Scientist: The surface this nanobody covers is a mostly helical patch of a bacterial nucleotidyltransferase, mixing charged and hydrophobic side chains.

The target sequence is MSTEVRWHYRFRNFSRAYTLLREALEREVAELNELEREGVIQRFEYTFELAWLTLKDRLEYDGVVLATVTPRNVIREAFAAKLITDGAAWTDMLTDRNLMSHTYDFARFETVIENIRNRYLALLDDLYQRFGLEALE

The starting nanobody is QVQLQESGGGLVEAGGSLRLSCLGSGLLSGLLLLGWFRQAPGKEREFVASIGKFSGRTNYADSVKGRFTISRDNAKNTVYLQMSSLKPEDTAVYYCAGLDPYVNAVWGQGTQVTVSS

Structure prediction before any mutation:
Amino acid sequence: MSTEVRWHYRFRNFSRAYTLLREALEREVAELNELEREGVIQRFEYTFELAWLTLKDRLEYDGVVLATVTPRNVIREAFAAKLITDGAAWTDMLTDRNLMSHTYDFARFETVIENIRNRYLALLDDLYQRFGLEALE
Amino acid sequence: QVQLQESGGGLVEAGGSLRLSCLGSGLLSGLLLLGWFRQAPGKEREFVASIGKFSGRTNYADSVKGRFTISRDNAKNTVYLQMSSLKPEDTAVYYCAGLDPYVNAVWGQGTQVTVSS
């Protein structure tokens, strides 16, 4: 009988989404057409969703009782638990993800894609490497 | 399927240097995280260094920081561990390992490093 720990399963899904997002961003933002930019945003939203859910599942696995299960509260608790180190950057990432869900302003999409490449990918890299190292140990 | 094979181990005097190589027999580029681990006789395997495919970010165990450098050469399908200022405590079998997008681990067979005083 094999029972996979819930956060391991979530992290595997995150790893796959993270890989696809990183591959989509191998080209420069200026070289992406409008459909490709929308695709990057969708991959980012999906990858971010799996990131905070991985953190949620890990916190619960570690015995943390979450009074409220929202991305903002999970990020706060993950920072307090030292699962992530740059809480302000994670909060900014959440804000930009929420903004994408409520706007059709393509100029803002370009700015968000630049932030994903230059700032938010590093946060996702850190999450991957932290939990990936645990999978190797 | 990727297979990993280490080389470059051997006997070296304390203070000396060695470079370990880890050759992939498949697409090393399919491994998102690559690293080196080591195991001394009678001890548990311990983390030494890692490098991420996309970020290029390296991470090191405290015991080797400043002395060891991990690097990756995708054209040669190889990851390296440059070791300097070697100490007898570094004596171990060194293993190359990697993690694919599905969080599957791949391990090499190991190479012996012996540091004499």

Colleague: Numbering runs sequentially along each chain, not by an antibody scheme. The structures and binding effects are computed rather than measured, so they may be mistaken.

Scientist: Is Leu33→Asp + Ser50→Arg an improvement over the starting design?

Colleague: No, it's a large predicted step backward. Leu33 in CDR1 packs against target Gly132, Leu133 and Leu136, while Ser50 in CDR2 grazes Leu133. The variant has no reliable pose, perhaps because charges suit this hydrophobic patch poorly.

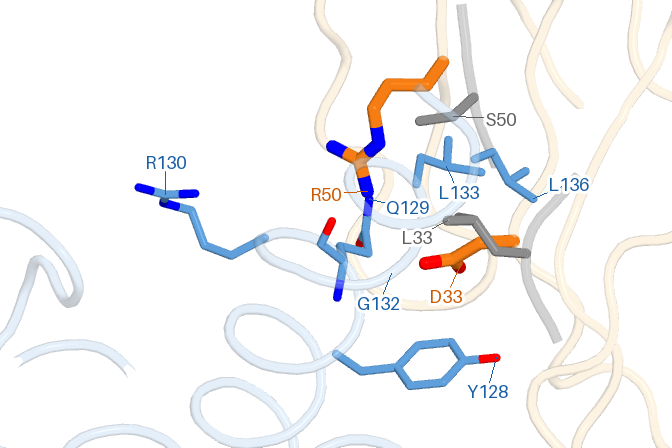
Leu33→Asp + Ser50→Arg near target Gly132, Leu133 and Leu136, with old side chains gray, new ones orange and target residues blue. The close-ups each come from a single predicted structure, whose polar contacts are dashed; the text counts only contacts that most of the models share.

Scientist: Can I order Pro101→Lys + Tyr102→Glu without worrying about losing binding?

Colleague: Yes, binding is predicted to improve, making this the running best. Both CDR3 positions keep their backbone hydrogen bonds, to target Ser15 and Arg12 respectively. Glu102 adds a salt bridge to target Arg16, a plausible reason, though the substitutions come together. Binder Leu33 also gains target Tyr128, and Arg57 a backbone hydrogen bond to Gln129.

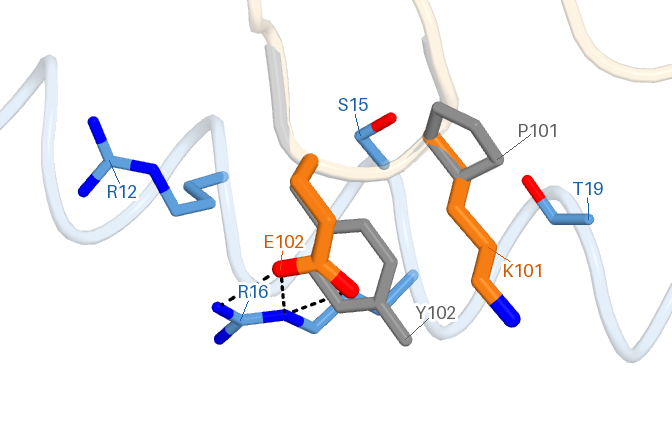
Pro101→Lys + Tyr102→Glu with target Arg12, Ser15, Arg16 and Thr19.

Scientist: I'm curious whether Ser55→Leu + Glu102→Leu holds the target more firmly than the running best does.

Colleague: No, far less firmly in the model. Leu55 in CDR2 still packs on target Asp125 but cannot make serine's hydrogen bond to Gln129. Leu102 gives up the salt bridge to target Arg16. Either polar loss could matter.

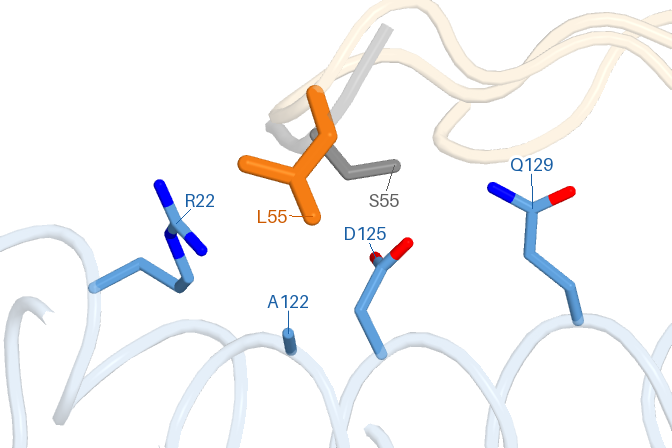
Ser55→Leu with target Arg22, Asp125 and Gln129.

Scientist: If Ser55→Lys were the only difference from the running best, would binding remain the same?

Colleague: No, it's expected to decrease sharply. Lysine loses serine's contacts with target Asp125 and Gln129 and merely brushes Arg22, a like charge. The small hydroxyl side chain seems a better fit.

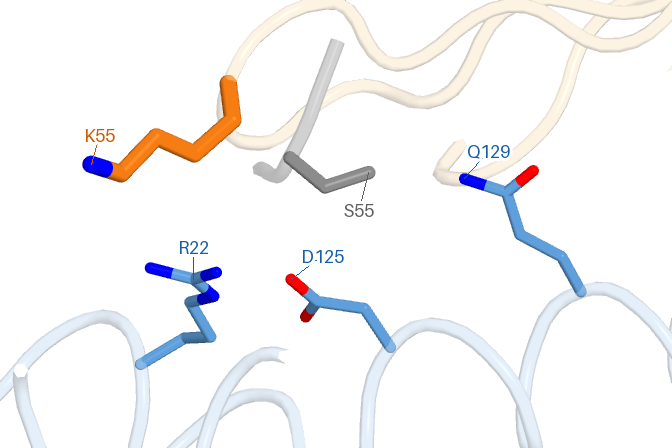
Ser55→Lys with target Arg22, Asp125 and Gln129.

Scientist: Is Leu33→Ile an improvement over the running best?

Colleague: No, it's a big predicted setback. Isoleucine keeps target Tyr128 and Gly132 but loses Gln129, Leu133 and Leu136. Branching closer to the backbone probably changes its reach, despite the similar chemistry.

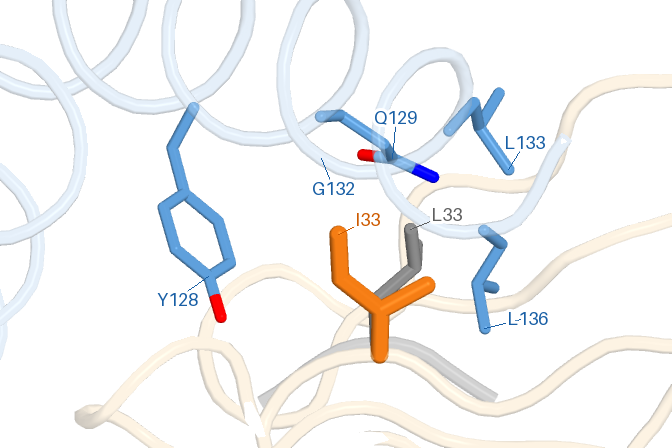
Leu33→Ile with target Tyr128, Gly132, Leu133 and Leu136.

Scientist: Can I order Phe54→Tyr + Lys101→His without risking binding?

Colleague: No, predicted binding drops steeply. Phe54 in CDR2 lies against target Tyr18, Thr19 and Arg22, and tyrosine loses Thr19. His101 keeps lysine's contacts, while binder Leu33 loses target Tyr128. These modest changes don't readily explain so large a drop.

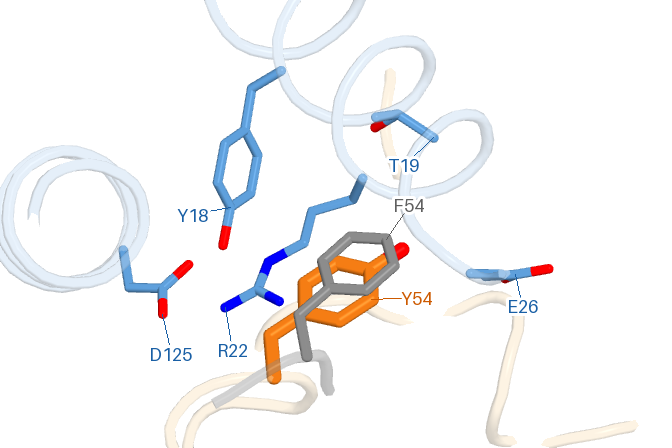
Phe54→Tyr with target Tyr18, Thr19 and Arg22.

Scientist: Does Gly52→Phe + Gly98→Pro leave the target more firmly bound?

Colleague: No, the prediction is much less firmly. Gly52 in CDR2 only skims target Gln129, and Gly98 in CDR3 skims Leu136. No dependable pose emerges. The ring might crowd its neighbours, or proline might distort CDR3.

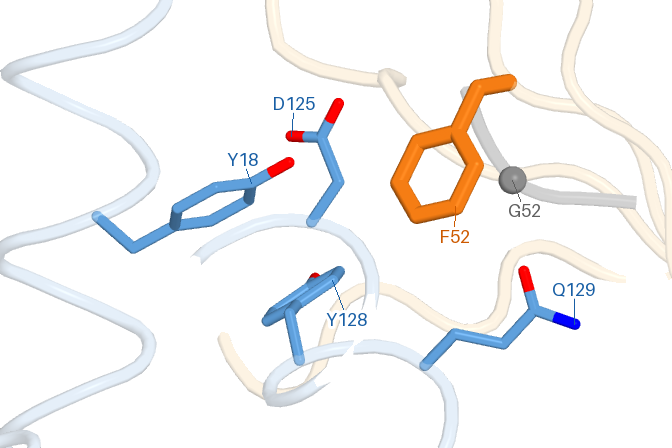
Gly52→Phe with target Asp125, Tyr128 and Gln129.

Scientist: With just Gly52→Lys + Arg57→Ser, would binding stay the same?

Colleague: No, it's computed to fall a long way, and the pose is uncertain. Serine cannot replace the salt bridge from Arg57 in CDR2 to target Asp126. That may be the cost, though the lysine near target Gln129 could contribute.

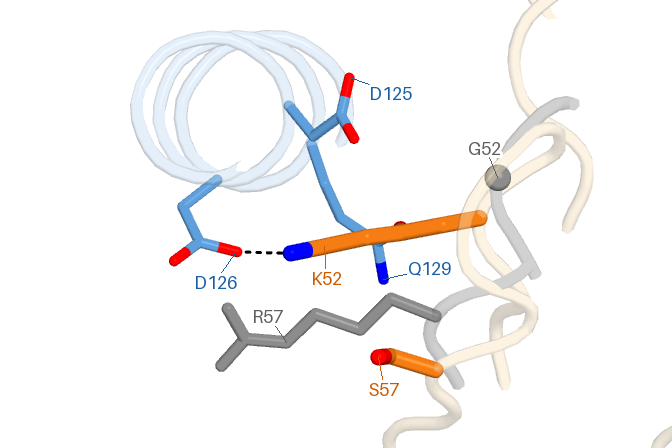
Gly52→Lys + Arg57→Ser with target Asp125, Asp126 and Gln129.

Scientist: Does Leu32→Tyr + Leu99→Tyr improve on the running best?

Colleague: No, it's modelled as a major step backward. Leu32 in CDR1 rests on target Tyr18 and Tyr128, and Leu99 in CDR3 on Gly132, Ala135 and Leu136. The variant finds no convincing pose, so the rings may be too bulky.

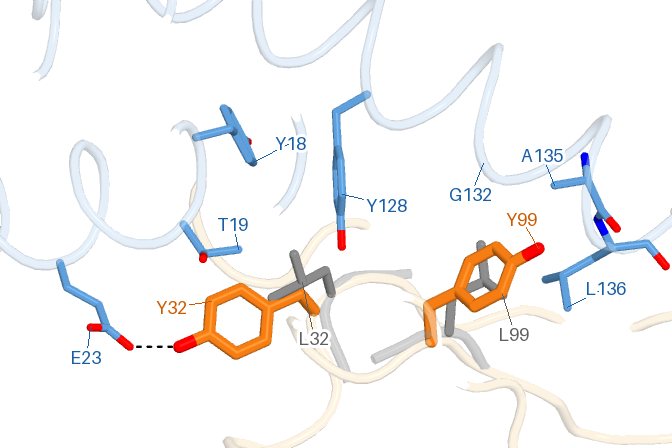
Leu32→Tyr + Leu99→Tyr with target Tyr18, Tyr128, Gly132 and Leu136.

Scientist: Can I order Gly98→Ser and expect to keep binding?

Colleague: No, predicted binding drops. Serine, like glycine, hardly reaches target Leu136. Binder Lys101 gains a salt bridge to target Glu23 but loses its backbone hydrogen bond to Ser15, and binder Phe54 and Arg57 also lose contacts. Glycine may permit a loop shape that serine disturbs.

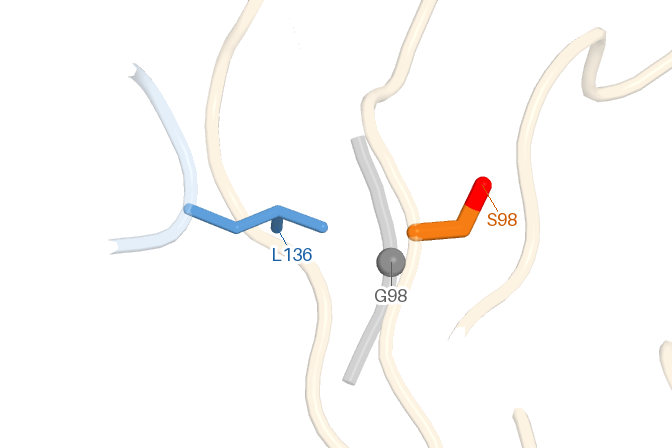
Gly98→Ser beside target Leu136.

Scientist: I wonder whether Phe54→Glu + Leu99→Tyr grips the target more firmly.

Colleague: No, far less firmly by prediction, with no trustworthy pose. Glutamate removes the ring lying on target Tyr18, Thr19 and Arg22, and tyrosine again replaces the leucine against Gly132, Ala135 and Leu136. Both variants carrying Tyr99 fare badly, but neither isolates it.

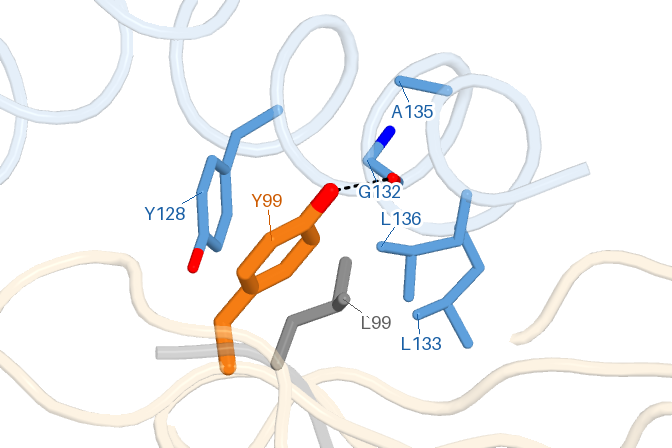
Leu99→Tyr with target Gly132, Ala135 and Leu136.

Scientist: If Phe54→Leu + Ala97→Leu were the only difference, would binding be unchanged?

Colleague: No, it's expected to decrease. Leu97, at the base of CDR3, packs on target Leu136, which alanine scarcely reaches. But Leu54 keeps only target Arg22, and binder Leu33 and Leu99 lose Gly132 and Ala135 respectively. The added packing apparently doesn't compensate.

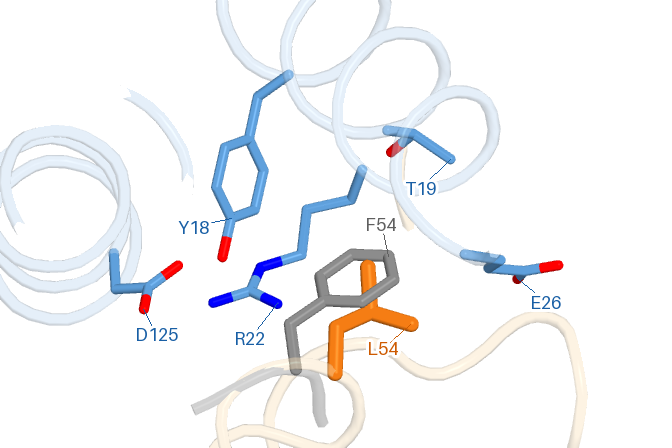
Phe54→Leu with target Tyr18, Thr19 and Arg22.

Scientist: Is Leu33→Ile + Glu102→Tyr an improvement?

Colleague: No, it's a predicted step backward. Ile33 misses target Leu133 and Leu136, and Tyr102 packs on Arg16 without a salt bridge. The contacts don't clearly explain why the drop is smaller than with Ile33 alone.

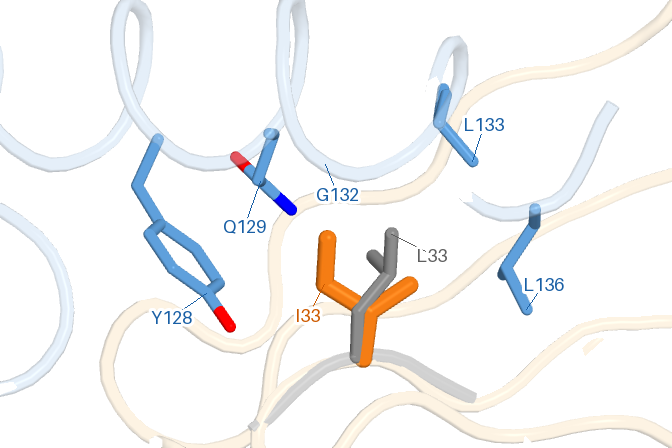
Leu33→Ile with target Tyr128, Gln129, Leu133 and Leu136.

Scientist: Can I safely order Leu32→Trp + Leu33→Ile?

Colleague: No, the model expects weaker binding. Trp32 keeps target Tyr128 but loses Tyr18, and Ile33 has no lasting contact. The nanobody shifts, bringing its Leu34 onto target Gly132, Leu133 and Leu136, perhaps to accommodate the large ring.

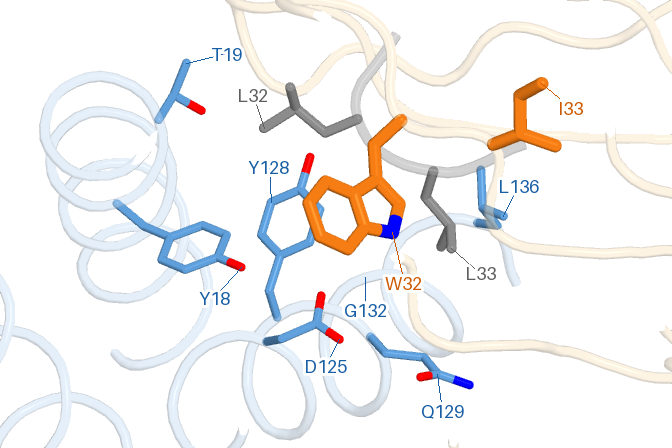
Leu32→Trp + Leu33→Ile with target Tyr18, Tyr128 and Gly132.

Scientist: Would Leu32→Trp + Ala105→Phe hold the target more firmly than the running best?

Colleague: No, much less firmly in the prediction. Trp32 leaves target Tyr128 and covers Tyr18, Thr19, Arg22 and Glu23. Phe105 in CDR3 packs on target Leu133, Leu136 and Glu137, where alanine barely grazes Leu136. However, the pose moves and binder Phe54 loses target Tyr18 and Thr19, so the new contacts may displace better ones.

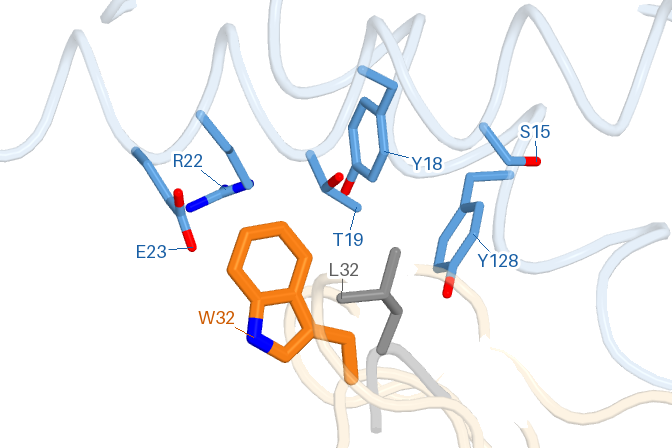
Leu32→Trp with target Tyr18, Thr19, Arg22 and Glu23.

Scientist: If Leu32→Asn + Leu33→Ile were the only difference, would binding remain the same?

Colleague: No, it's predicted to increase, and this becomes the running best. Asn32 gives up packing on target Tyr18 but hydrogen-bonds to Thr19 and Tyr128, whose hydroxyls suit its amide. Ile33 packs on target Tyr128 and Gly132, just as when it fares badly alone, so the gain points to asparagine.

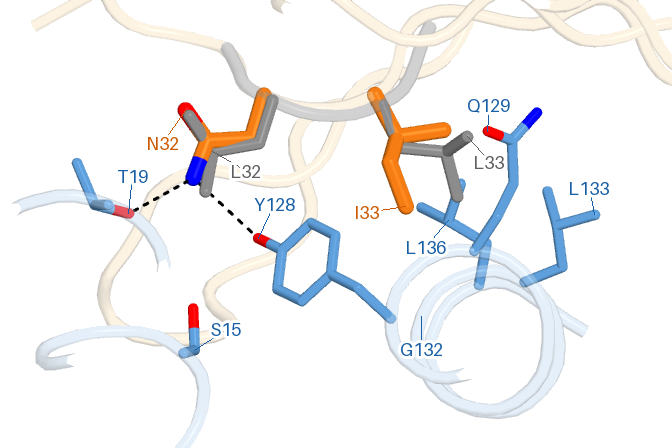
Leu32→Asn + Leu33→Ile with target Thr19, Tyr128 and Gly132.

Scientist: Is Ser50→Tyr + Val103→Phe an improvement over that running best?

Colleague: No, it's a large computed step backward, without a credible pose. Ser50 sits at the edge of target Gln129 and Leu133, and Val103 in CDR3 packs on Phe11 and Arg12. Either site may lack room for a ring.

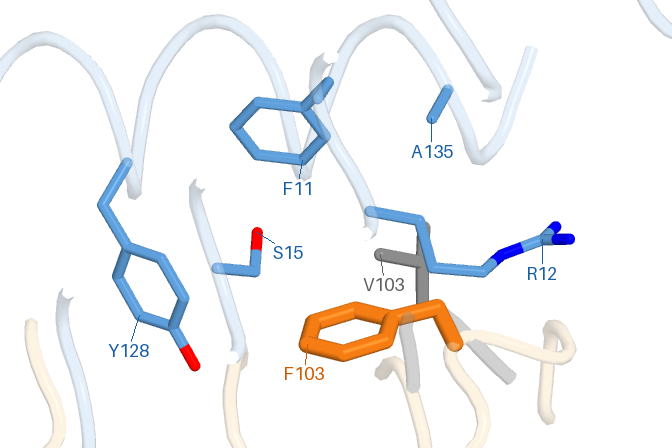
Val103→Phe with target Phe11, Arg12 and Ser15.

Scientist: Can I order Gly52→Leu without worrying about losing binding?

Colleague: Yes, predicted binding improves, so it carries forward. Where glycine barely meets target Gln129, leucine packs on both Asp125 and Gln129, probably filling a gap along their side chains. Binder Asn59 also gains Gln129, while Ser55 loses Asp125. So this position can take a side chain, despite the earlier paired variants with phenylalanine or lysine.

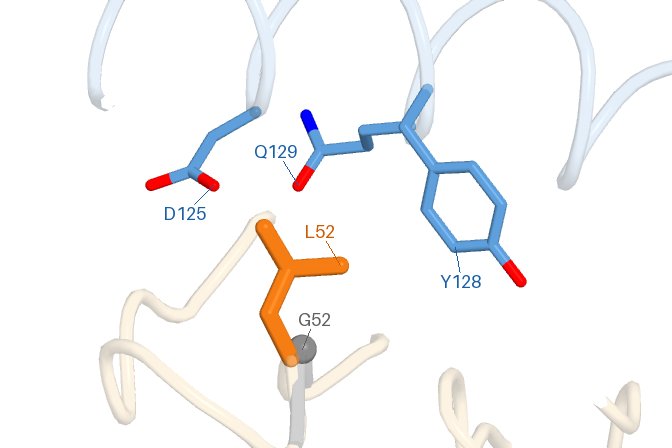
Gly52→Leu with target Asp125, Tyr128 and Gln129.

Scientist: Which design is best overall?

Colleague: The one carrying Leu32→Asn + Leu33→Ile + Gly52→Leu + Pro101→Lys + Tyr102→Glu. It has a confidently modelled interface and is predicted to bind far better than the start.

Its sequence is QVQLQESGGGLVEAGGSLRLSCLGSGLLSGLNILGWFRQAPGKEREFVASILKFSGRTNYADSVKGRFTISRDNAKNTVYLQMSSLKPEDTAVYYCAGLDKEVNAVWGQGTQVTVSS

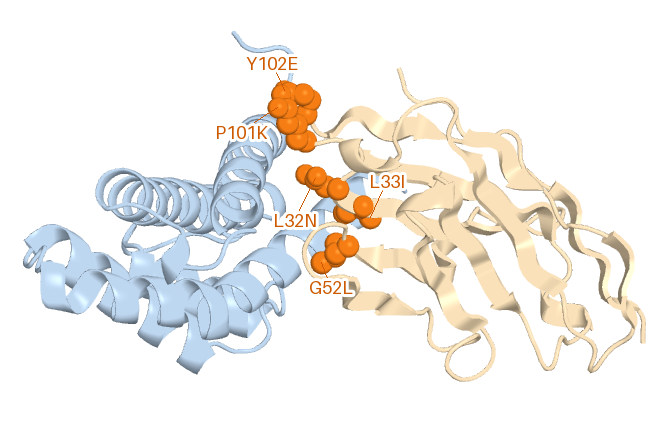
The final complex, with the target pale blue, the binder pale orange and side chains that differ from the start as orange spheres.

Scientist: What does this target want from a binder?

Colleague: The predictions favor matched polar partners: a small amide at binder position 32 for target Thr19 and Tyr128, an acid at 102 for Arg16, and arginine at 57 for Asp126. They also favor a CDR3 backbone that hydrogen-bonds to target Arg12 and Ser15, with glycine kept at 98.

For packing, they favor binder Phe54 across target Tyr18, Thr19 and Arg22, and medium aliphatic side chains elsewhere: Leu52 on Asp125 and Gln129, Leu99 on Gly132 and Leu136, and Val103 on Phe11 and Arg12. The binder's framework residues Phe37, Phe47 and Trp107 help cover target Leu133 and Leu136.

They disfavor lysine in place of binder Ser55, and Ile33 unless Asn32 accompanies it. On the weaker evidence of paired substitutions, they also disfavor charges near target Leu133 and large rings at binder positions 32, 50, 52, 99, 103 and 105.